Student: The target is small ribosomal subunit protein bS6 from Candidatus Roizmanbacteria: MNIYELVFITKDGDIALLKNTEKIISSFEGKVTSQEDLGMKQFAYKIKGLTQGSYHVWKIQLMQNKIKELKNKFNLEEQIIRYLLLKNED

The starting nanobody, numbered sequentially along its chain: QVQLVESGGGLVQPGGSLRLSCAASRSNLNIWRMGWYRQAPGKERESVASHTMFGVTKYADSVKGRFTISRDNAKNTVYLQMNSLKPEDTAVYYCTTADLDINEESWGQGTQVTVSS

Modelled complex:
Amino acid sequence: MNIYELVFITKDGDIALLKNTEKIISSFEGKVTSQEDLGMKQFAYKIKGLTQGSYHVWKIQLMQNKIKELKNKFNLEEQIIRYLLLKNED
Amino acid sequence: QVQLVESGGGLVQPGGSLRLSCAASRSNLNIWRMGWYRQAPGKERESVASHTMFGVTKYADSVKGRFTISRDNAKNTVYLQMNSLKPEDTAVYYCTTADLDINEESWGQGTQVTVSS
């Protein structure tokens, strides 16, 4: 089980959306170990017609063999504008 | 895919300095993090330094106070100033980017840094 940094962008800071994201991670036997909310930030250019979005930086524990499935699920989530899942060495 | 072009490696004596640079090939990039990893022969790759789009920097303990990462967002370029170099800094140094638009981390080809008398 490895630690990953999950960066994701949503239209706003809707708590229900954040809880749904946590539920998705748990459905692949992952665990959210920290949640940092960076708030609304302006984009350098429009993304999906938006000029800004809410940035979230989470640390998660996840088995390496679940990475592809989790990414596939995130790719289907319309309310996640962008995301990155990066292996964390810290 | 983001193409990364590294430069600035070479041979230097202990106590010397080198400046590495890495340019990403696309304009209008949504790069969350740029950084440097290194790999010495027979060792695992390790993170050296990173710089996020909002200005947060991180350093490996072994390089704190000696290495400085900086980022020129207009050029999509990251630099690693390496001072007070030691033989144990000898490694191939890899530039990395984490791009929010393509959901991928990209790696350069690496540049050799050799610290030897």

Tutor: All structures here are computed, as is every verdict on whether a change helps, harms or preserves binding.

Student: The first round is Asp101Glu in the binder's CDR3. Asp101 hydrogen-bonds to target Tyr45 and forms a salt bridge with Arg82. What happens?

Tutor: The substitution is predicted to be neutral, so the starting design remains the incumbent, our best so far. Glu keeps both interactions and also rests against Tyr45, suggesting that either acid fits.

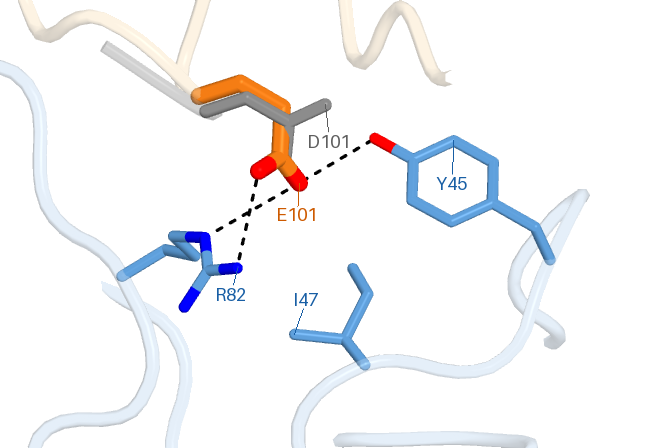
Asp101Glu near target Tyr45, Ile47 and Arg82, with the old side chain gray, the new one orange and target residues blue. These views use one predicted model apiece and draw its polar contacts as dashes; a bond that most other predictions lack is treated as absent in the text.

Student: What about Lys58Arg in CDR2? Lys58 lies near a like charge, target Lys59.

Tutor: It outperforms in silico and becomes the incumbent. Arg58 still neighbors Lys59 but forms a salt bridge with target Asp90. Its broad charged tip may suit the target's acidic tail.

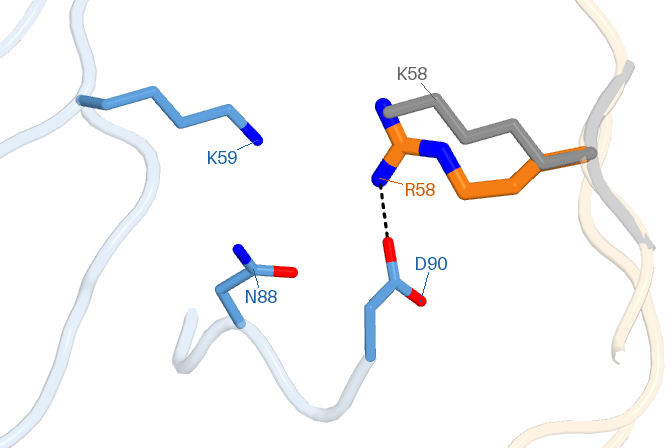
Lys58Arg beside target Lys59, Asn88 and Asp90.

Student: Next is Arg33Lys + Phe54Tyr. Arg33 in CDR1 pairs with target Glu5, while Phe54 in CDR2 lies against Leu38, Lys41 and Tyr55.

Tutor: This is expected to be a much weaker binder. Lys33 keeps the salt bridge, but Tyr54 retains only Lys41, and CDR1 loses its backbone hydrogen bonds to target Tyr45. The added hydroxyl may fit poorly, though the substitutions are not separated here.

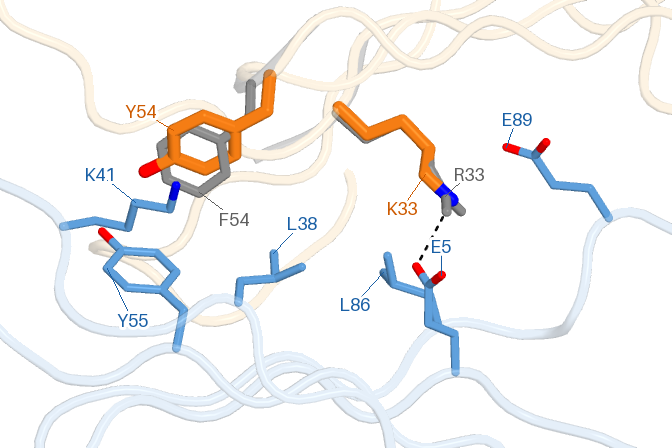
Arg33Lys + Phe54Tyr with target Glu5, Leu38, Lys41 and Tyr55.

Student: And Leu29Glu + Leu100Gly? Leu29 in CDR1 only grazes target Tyr45, while Leu100 in CDR3 sits on Tyr83 and Leu84.

Tutor: The pair is predicted to be severely damaging, and no reliable bound arrangement emerges. Glycine removes a hydrophobic side chain from the target's sheet, a plausible cause, but the new charge at 29 could also contribute.

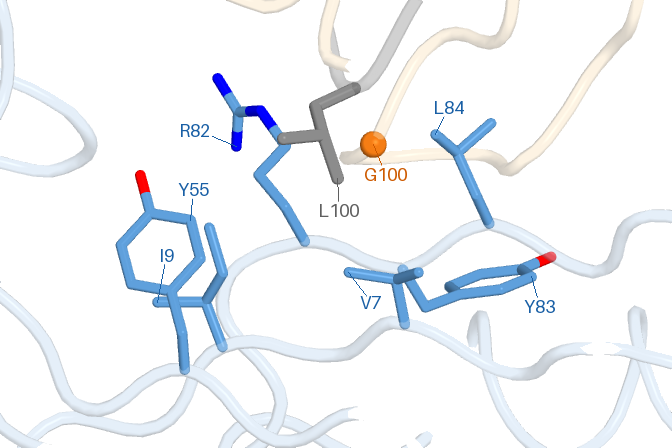
Leu100Gly laid onto the earlier design's pose, near target Val7, Ile9, Tyr83 and Leu84.

Student: How does Asn28Trp + Phe54Asn fare? Asn28 in CDR1 makes a backbone hydrogen bond to target Tyr45, and Phe54 covers Leu38, Lys41 and Tyr55.

Tutor: It underperforms in silico. Trp28 finds no lasting partner, Asn54 reaches only Leu38, and binder Asp101 loses its salt bridge. New hydrogen bonds elsewhere apparently fail to compensate.

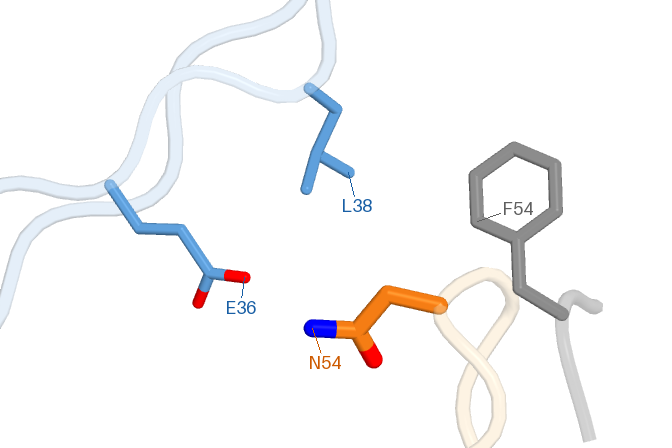
Phe54Asn near target Glu36 and Leu38, with the old binder laid onto the new pose.

Student: What of Leu29Met alone, where leucine skims target Tyr45?

Tutor: It is predicted to be tolerated, with no gain, so the incumbent stays. Methionine skims Tyr45 too, as might be expected of a flexible hydrophobic residue of similar size.

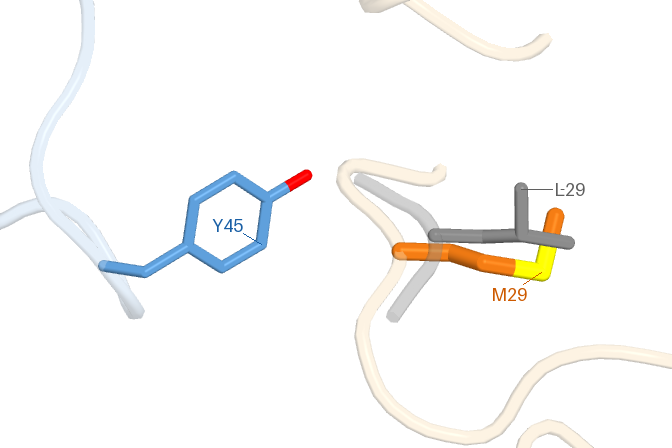
Leu29Met beside target Tyr45.

Student: Now Asp101Gln + Glu104Val, both in CDR3. Asp101 engages target Tyr45 and Arg82, while Glu104 hardly reaches Leu84.

Tutor: The combination is computed to be strongly unfavorable. Gln101 merely brushes Ile47 and Arg82, Val104 stays marginal, and CDR1's backbone bonds to Tyr45 disappear. Losing Asp101's interactions without a replacement may matter, though Val104 could share the blame.

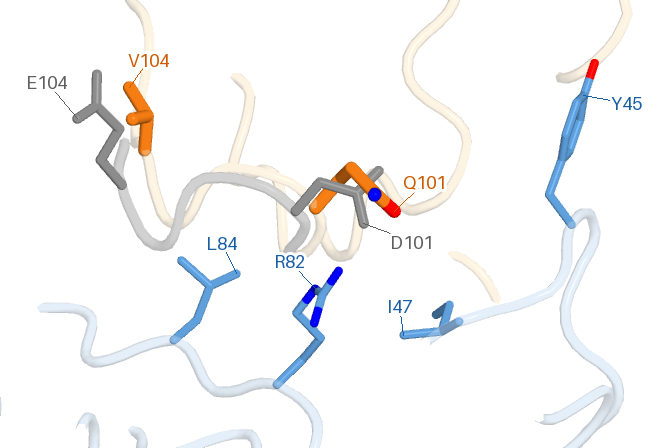
Asp101Gln + Glu104Val with target Tyr45, Ile47, Arg82 and Leu84.

Student: Then comes Leu29Val + Ala98Ile. Leu29 is at the edge of target Tyr45, and Ala98 in CDR3 nestles against Leu84 and Leu86.

Tutor: Much weaker binding is expected. Val29 grazes Ala44 instead and Ile98 still meets both leucines, but CDR1's backbone bonds to Tyr45 vanish and binder Trp32 leaves Leu38. Either branched side chain might be nudging the loops out of place.

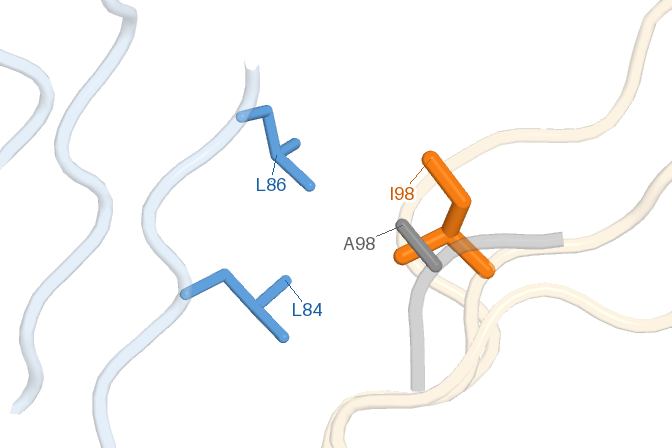
Ala98Ile against target Leu84 and Leu86.

Student: What about Trp32Tyr + Arg58Lys? Trp32 in CDR1 hydrogen-bonds to target Glu5 and covers Val7, Leu38, Val57 and Leu84. Arg58 pairs with Asp90.

Tutor: This variant underperforms the incumbent in silico. Tyr32 keeps the Glu5 bond and trades Leu38 for Leu86, while CDR1's backbone lets go of Tyr45. Undoing the earlier gain at 58 may contribute, but Lys58 also reaches Asp90 here, so that bridge alone cannot explain arginine's advantage.

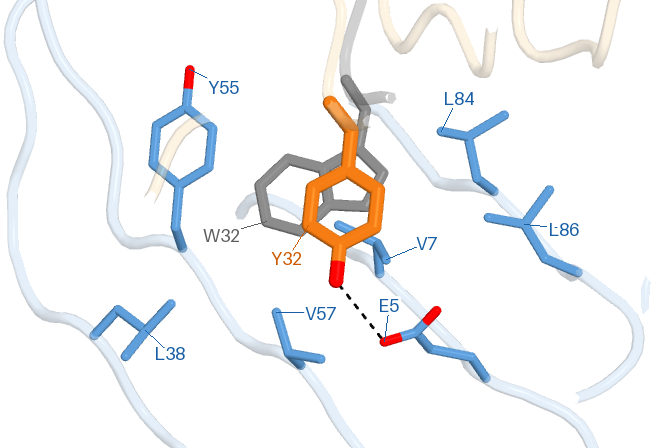
Trp32Tyr among target Glu5, Val7, Leu38, Val57, Leu84 and Leu86.

Student: And Leu29Phe, again replacing that light touch on target Tyr45?

Tutor: It is computed to be unfavorable. Phe29 makes no more contact than leucine, and binder Asn28 and Asn30 lose their backbone bonds to Tyr45. Position 29 may therefore shape the loop, with a rigid ring fitting less well than leucine or methionine.

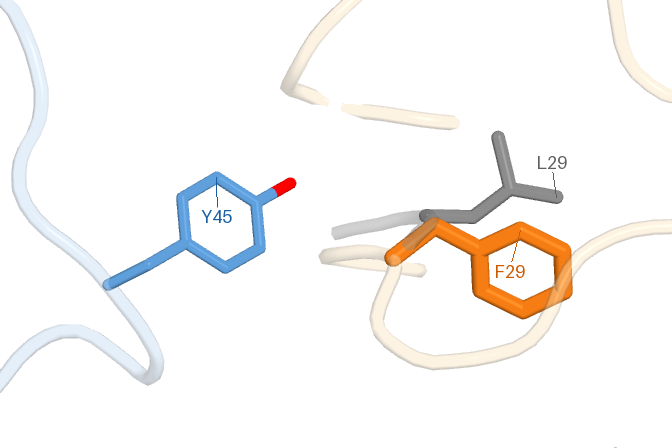
Leu29Phe beside target Tyr45.

Student: What does Trp32Arg do, given that tryptophan bonds to target Glu5 and covers the nearby hydrophobic residues?

Tutor: The predicted damage is severe, and the model settles on no trustworthy pose. Arginine could in principle pair with Glu5, but it probably puts a charge on a greasy patch better covered by an aromatic ring.

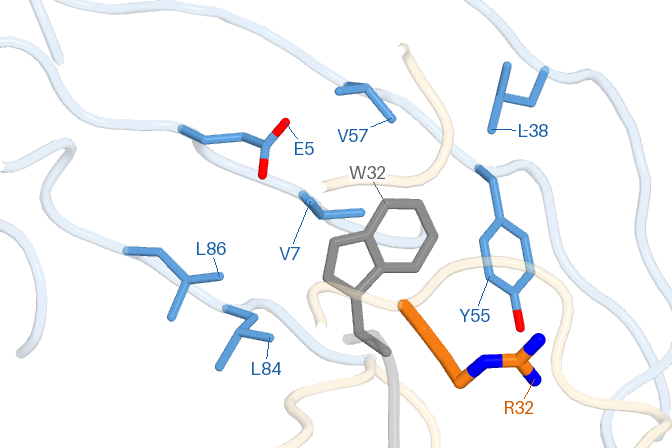
Trp32Arg with target Glu5, Val7, Leu38, Val57 and Leu84.

Student: Next, Arg33Lys + Leu100Thr. Arg33 pairs with target Glu5, and Leu100 contacts Tyr83 and Leu84.

Tutor: It underperforms badly in silico. Lys33 bridges both Glu5 and Glu89, but Thr100 holds only Leu84. I suspect the smaller, more polar threonine leaves too much hydrophobic surface uncovered.

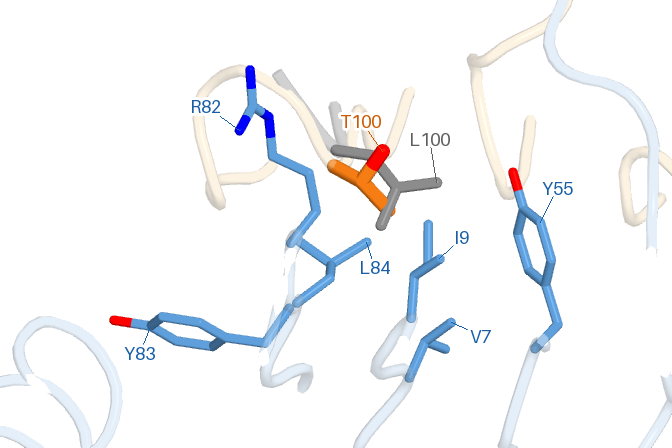
Leu100Thr near target Val7, Ile9, Tyr83 and Leu84.

Student: And Arg33Lys + Asn103Gly? Arg33 has its bridge to target Glu5, and Asn103 in CDR3 leans on Tyr83.

Tutor: This pair is predicted to be advantageous and becomes the incumbent, alongside Arg58. Lys33 reaches Glu5 and Glu89, Gly103 only brushes Tyr83 and Leu84, and binder Glu105 meets Leu86. The added bridge may help, or glycine may relax CDR3; neither is isolated. It does suggest that Tyr54 and Thr100 were the liabilities in the earlier Lys33 pairs.

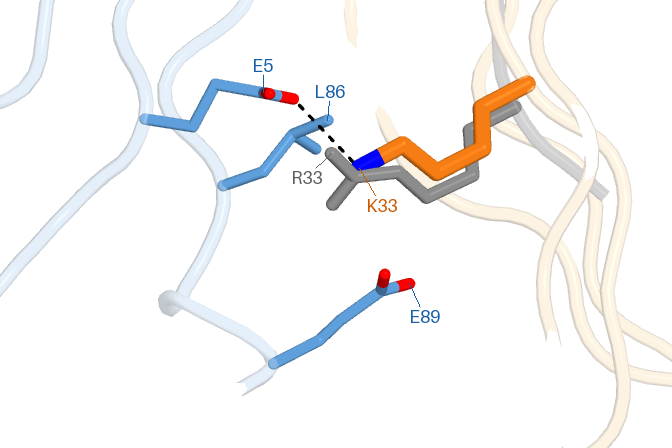
Arg33Lys with target Glu5, Leu86 and Glu89.

Student: Now Ser50Gln + Ala98Pro. Ser50 in CDR2 hydrogen-bonds to target Glu89, and Ala98 touches Leu84 and Leu86.

Tutor: A far weaker binder is expected. The nanobody shifts on the target: Gln50 has no stable partner, Pro98 keeps only Leu86, and binder Trp32 loses Glu5 and Leu84. Glutamine may be too long, or proline may distort CDR3.

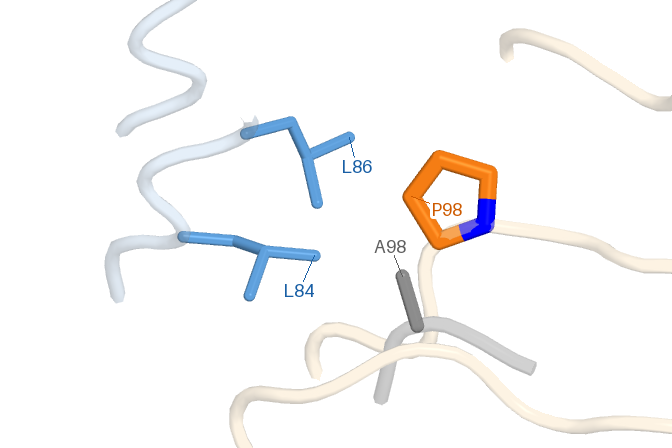
Ala98Pro near target Leu84 and Leu86.

Student: What about Leu100Phe? In this incumbent, Leu100 contacts target Ile9, Tyr55, Arg82 and Leu84, with a backbone hydrogen bond to Arg82.

Tutor: It is computed to be neutral, so leucine stays. Phe100 adds Val7 and Tyr83 but lacks the backbone bond, possibly an even trade. The site seems to accept either large hydrophobic residue.

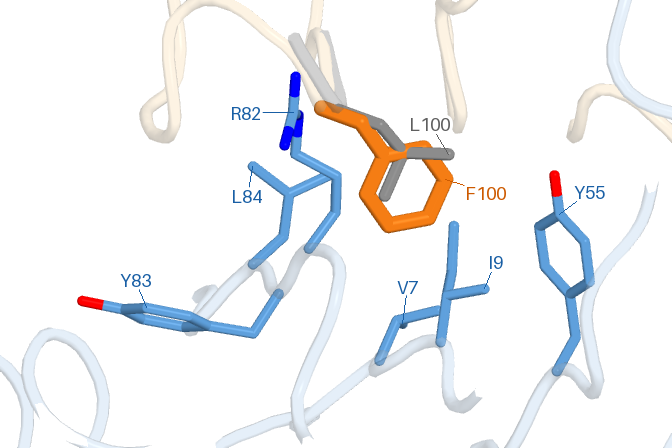
Leu100Phe among target Val7, Ile9, Tyr55, Arg82, Tyr83 and Leu84.

Student: Then Asn30Ser + Phe54Leu. Asn30 in CDR1 hydrogen-bonds to the backbone of target Ala44 and Tyr45 and touches Ile47. Phe54 spans Leu38, Lys41 and Tyr55.

Tutor: Together they are computed to be highly unfavorable. Ser30 scarcely reaches Tyr45, and Leu54 keeps only Leu38. Both are probably too short for their predecessors' roles, though their shares are unknown.

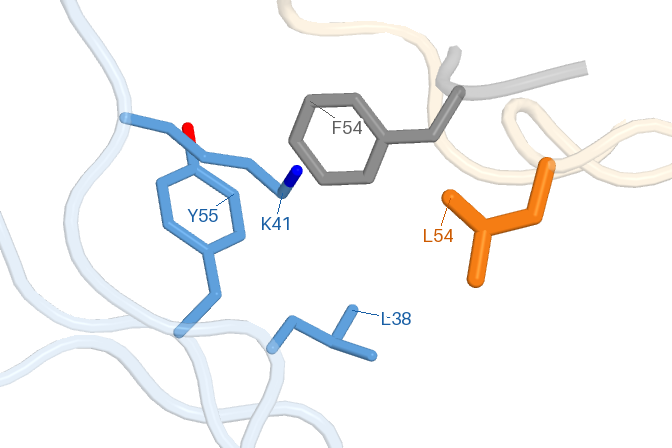
Phe54Leu with target Leu38, Lys41 and Tyr55.

Student: How about Lys33Tyr + Asp101Leu? Lys33 bridges target Glu5 and Glu89, while Asp101 now only grazes Ile47 and Arg82.

Tutor: That is predicted to be very damaging, with no dependable docking arrangement. Removing the positive charge between two glutamates seems the likelier cause, but Leu101 cannot be cleared.

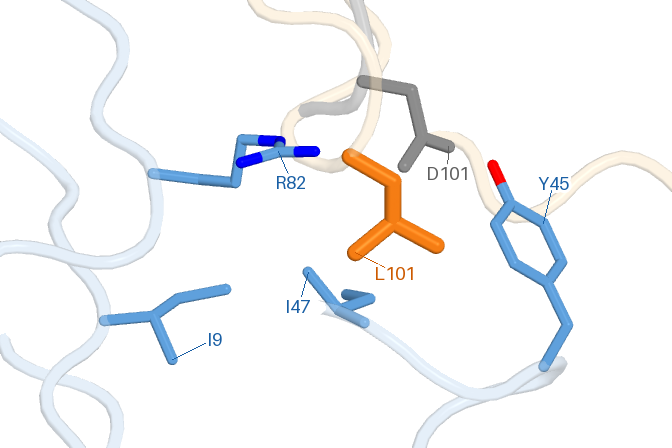
Asp101Leu near target Ile9, Tyr45, Ile47 and Arg82.

Student: And Ala98Ser alone, where alanine faces target Leu84 and Leu86?

Tutor: Expect a weaker binder. Ser98 touches the same leucines, so the contacts do not explain it. A hydroxyl may simply be costly to bury between them.

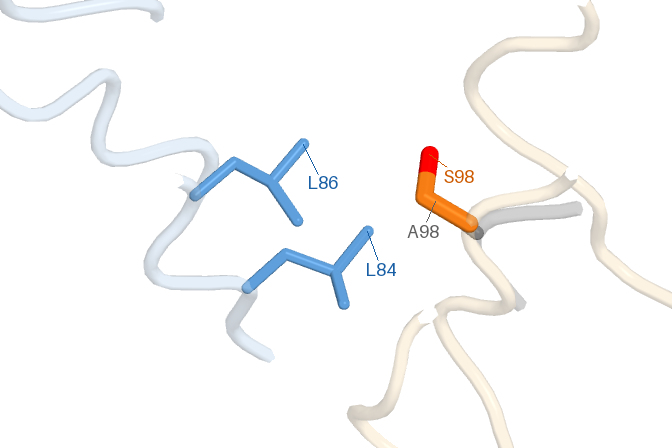
Ala98Ser against target Leu84 and Leu86.

Student: What of Trp32Tyr + Asp101Thr? Trp32 bonds to target Glu5 and now covers Val7, Tyr55, Val57 and Leu84. Asp101 lightly touches Ile47 and Arg82.

Tutor: It outperforms in silico and becomes the incumbent. Tyr32 keeps the Glu5 bond, packs against that residue and swaps Tyr55 for Leu86. Thr101 makes a backbone hydrogen bond to Arg82, while binder Ser27 gains one to Tyr45 and Leu100 reaches Val7. Asp101's salt bridge was already gone, so its charge was perhaps expendable. Tyr32 also appeared in a losing pair, so its value may depend on context, and neither substitution earns sole credit.

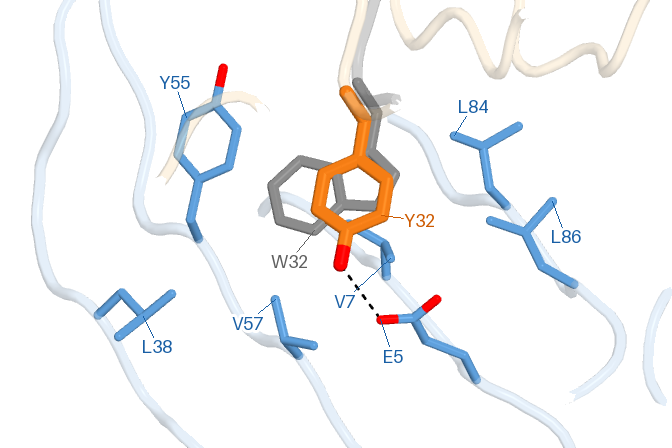
Trp32Tyr among target Glu5, Val7, Tyr55, Val57, Leu84 and Leu86.

Student: Which design is best overall?

Tutor: That one, carrying Trp32Tyr + Arg33Lys + Lys58Arg + Asp101Thr + Asn103Gly. It is expected to be a far stronger binder than the start, with a confidently modelled interface: QVQLVESGGGLVQPGGSLRLSCAASRSNLNIYKMGWYRQAPGKERESVASHTMFGVTRYADSVKGRFTISRDNAKNTVYLQMNSLKPEDTAVYYCTTADLTIGEESWGQGTQVTVSS

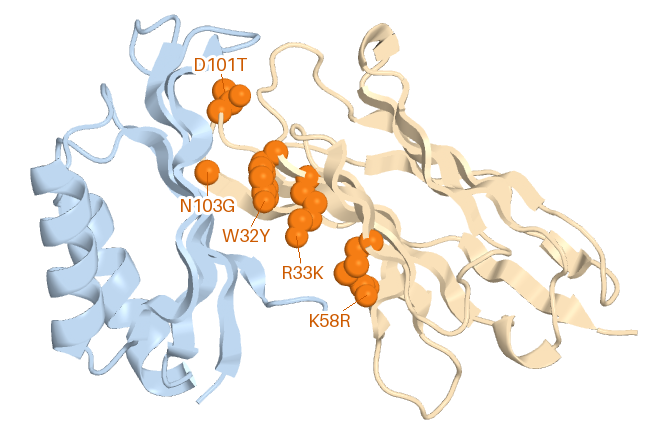
The final complex, with the target pale blue, the binder pale orange and side chains that differ from the start as orange spheres.

Student: So what does this target want from a binder?

Tutor: The predictions favor covering its hydrophobic sheet, around Val7, Ile9, Leu38, Tyr55, Val57, Leu84 and Leu86. On the binder, that means an aromatic hydrogen-bond donor at 32, leucine or phenylalanine at 100, alanine at 98 and phenylalanine at 54, although 54 was only changed in pairs.

For the target's acidic residues, they favor Lys33 between Glu5 and Glu89, with Ser50 and Arg58, which both end up engaging Glu89. CDR1 should hold the Ala44 and Tyr45 loop through Asn30 and backbone hydrogen bonds, with leucine or methionine at 29. Thr101 and Gly103 suit the best design, where 101 meets target Arg82 through a backbone bond.

They argue against arginine at 32, phenylalanine at 29 and serine at 98. On the less certain evidence of paired substitutions, they also discourage shrinking 100, replacing Phe54, putting isoleucine or proline at 98, or removing the positive charge at 33.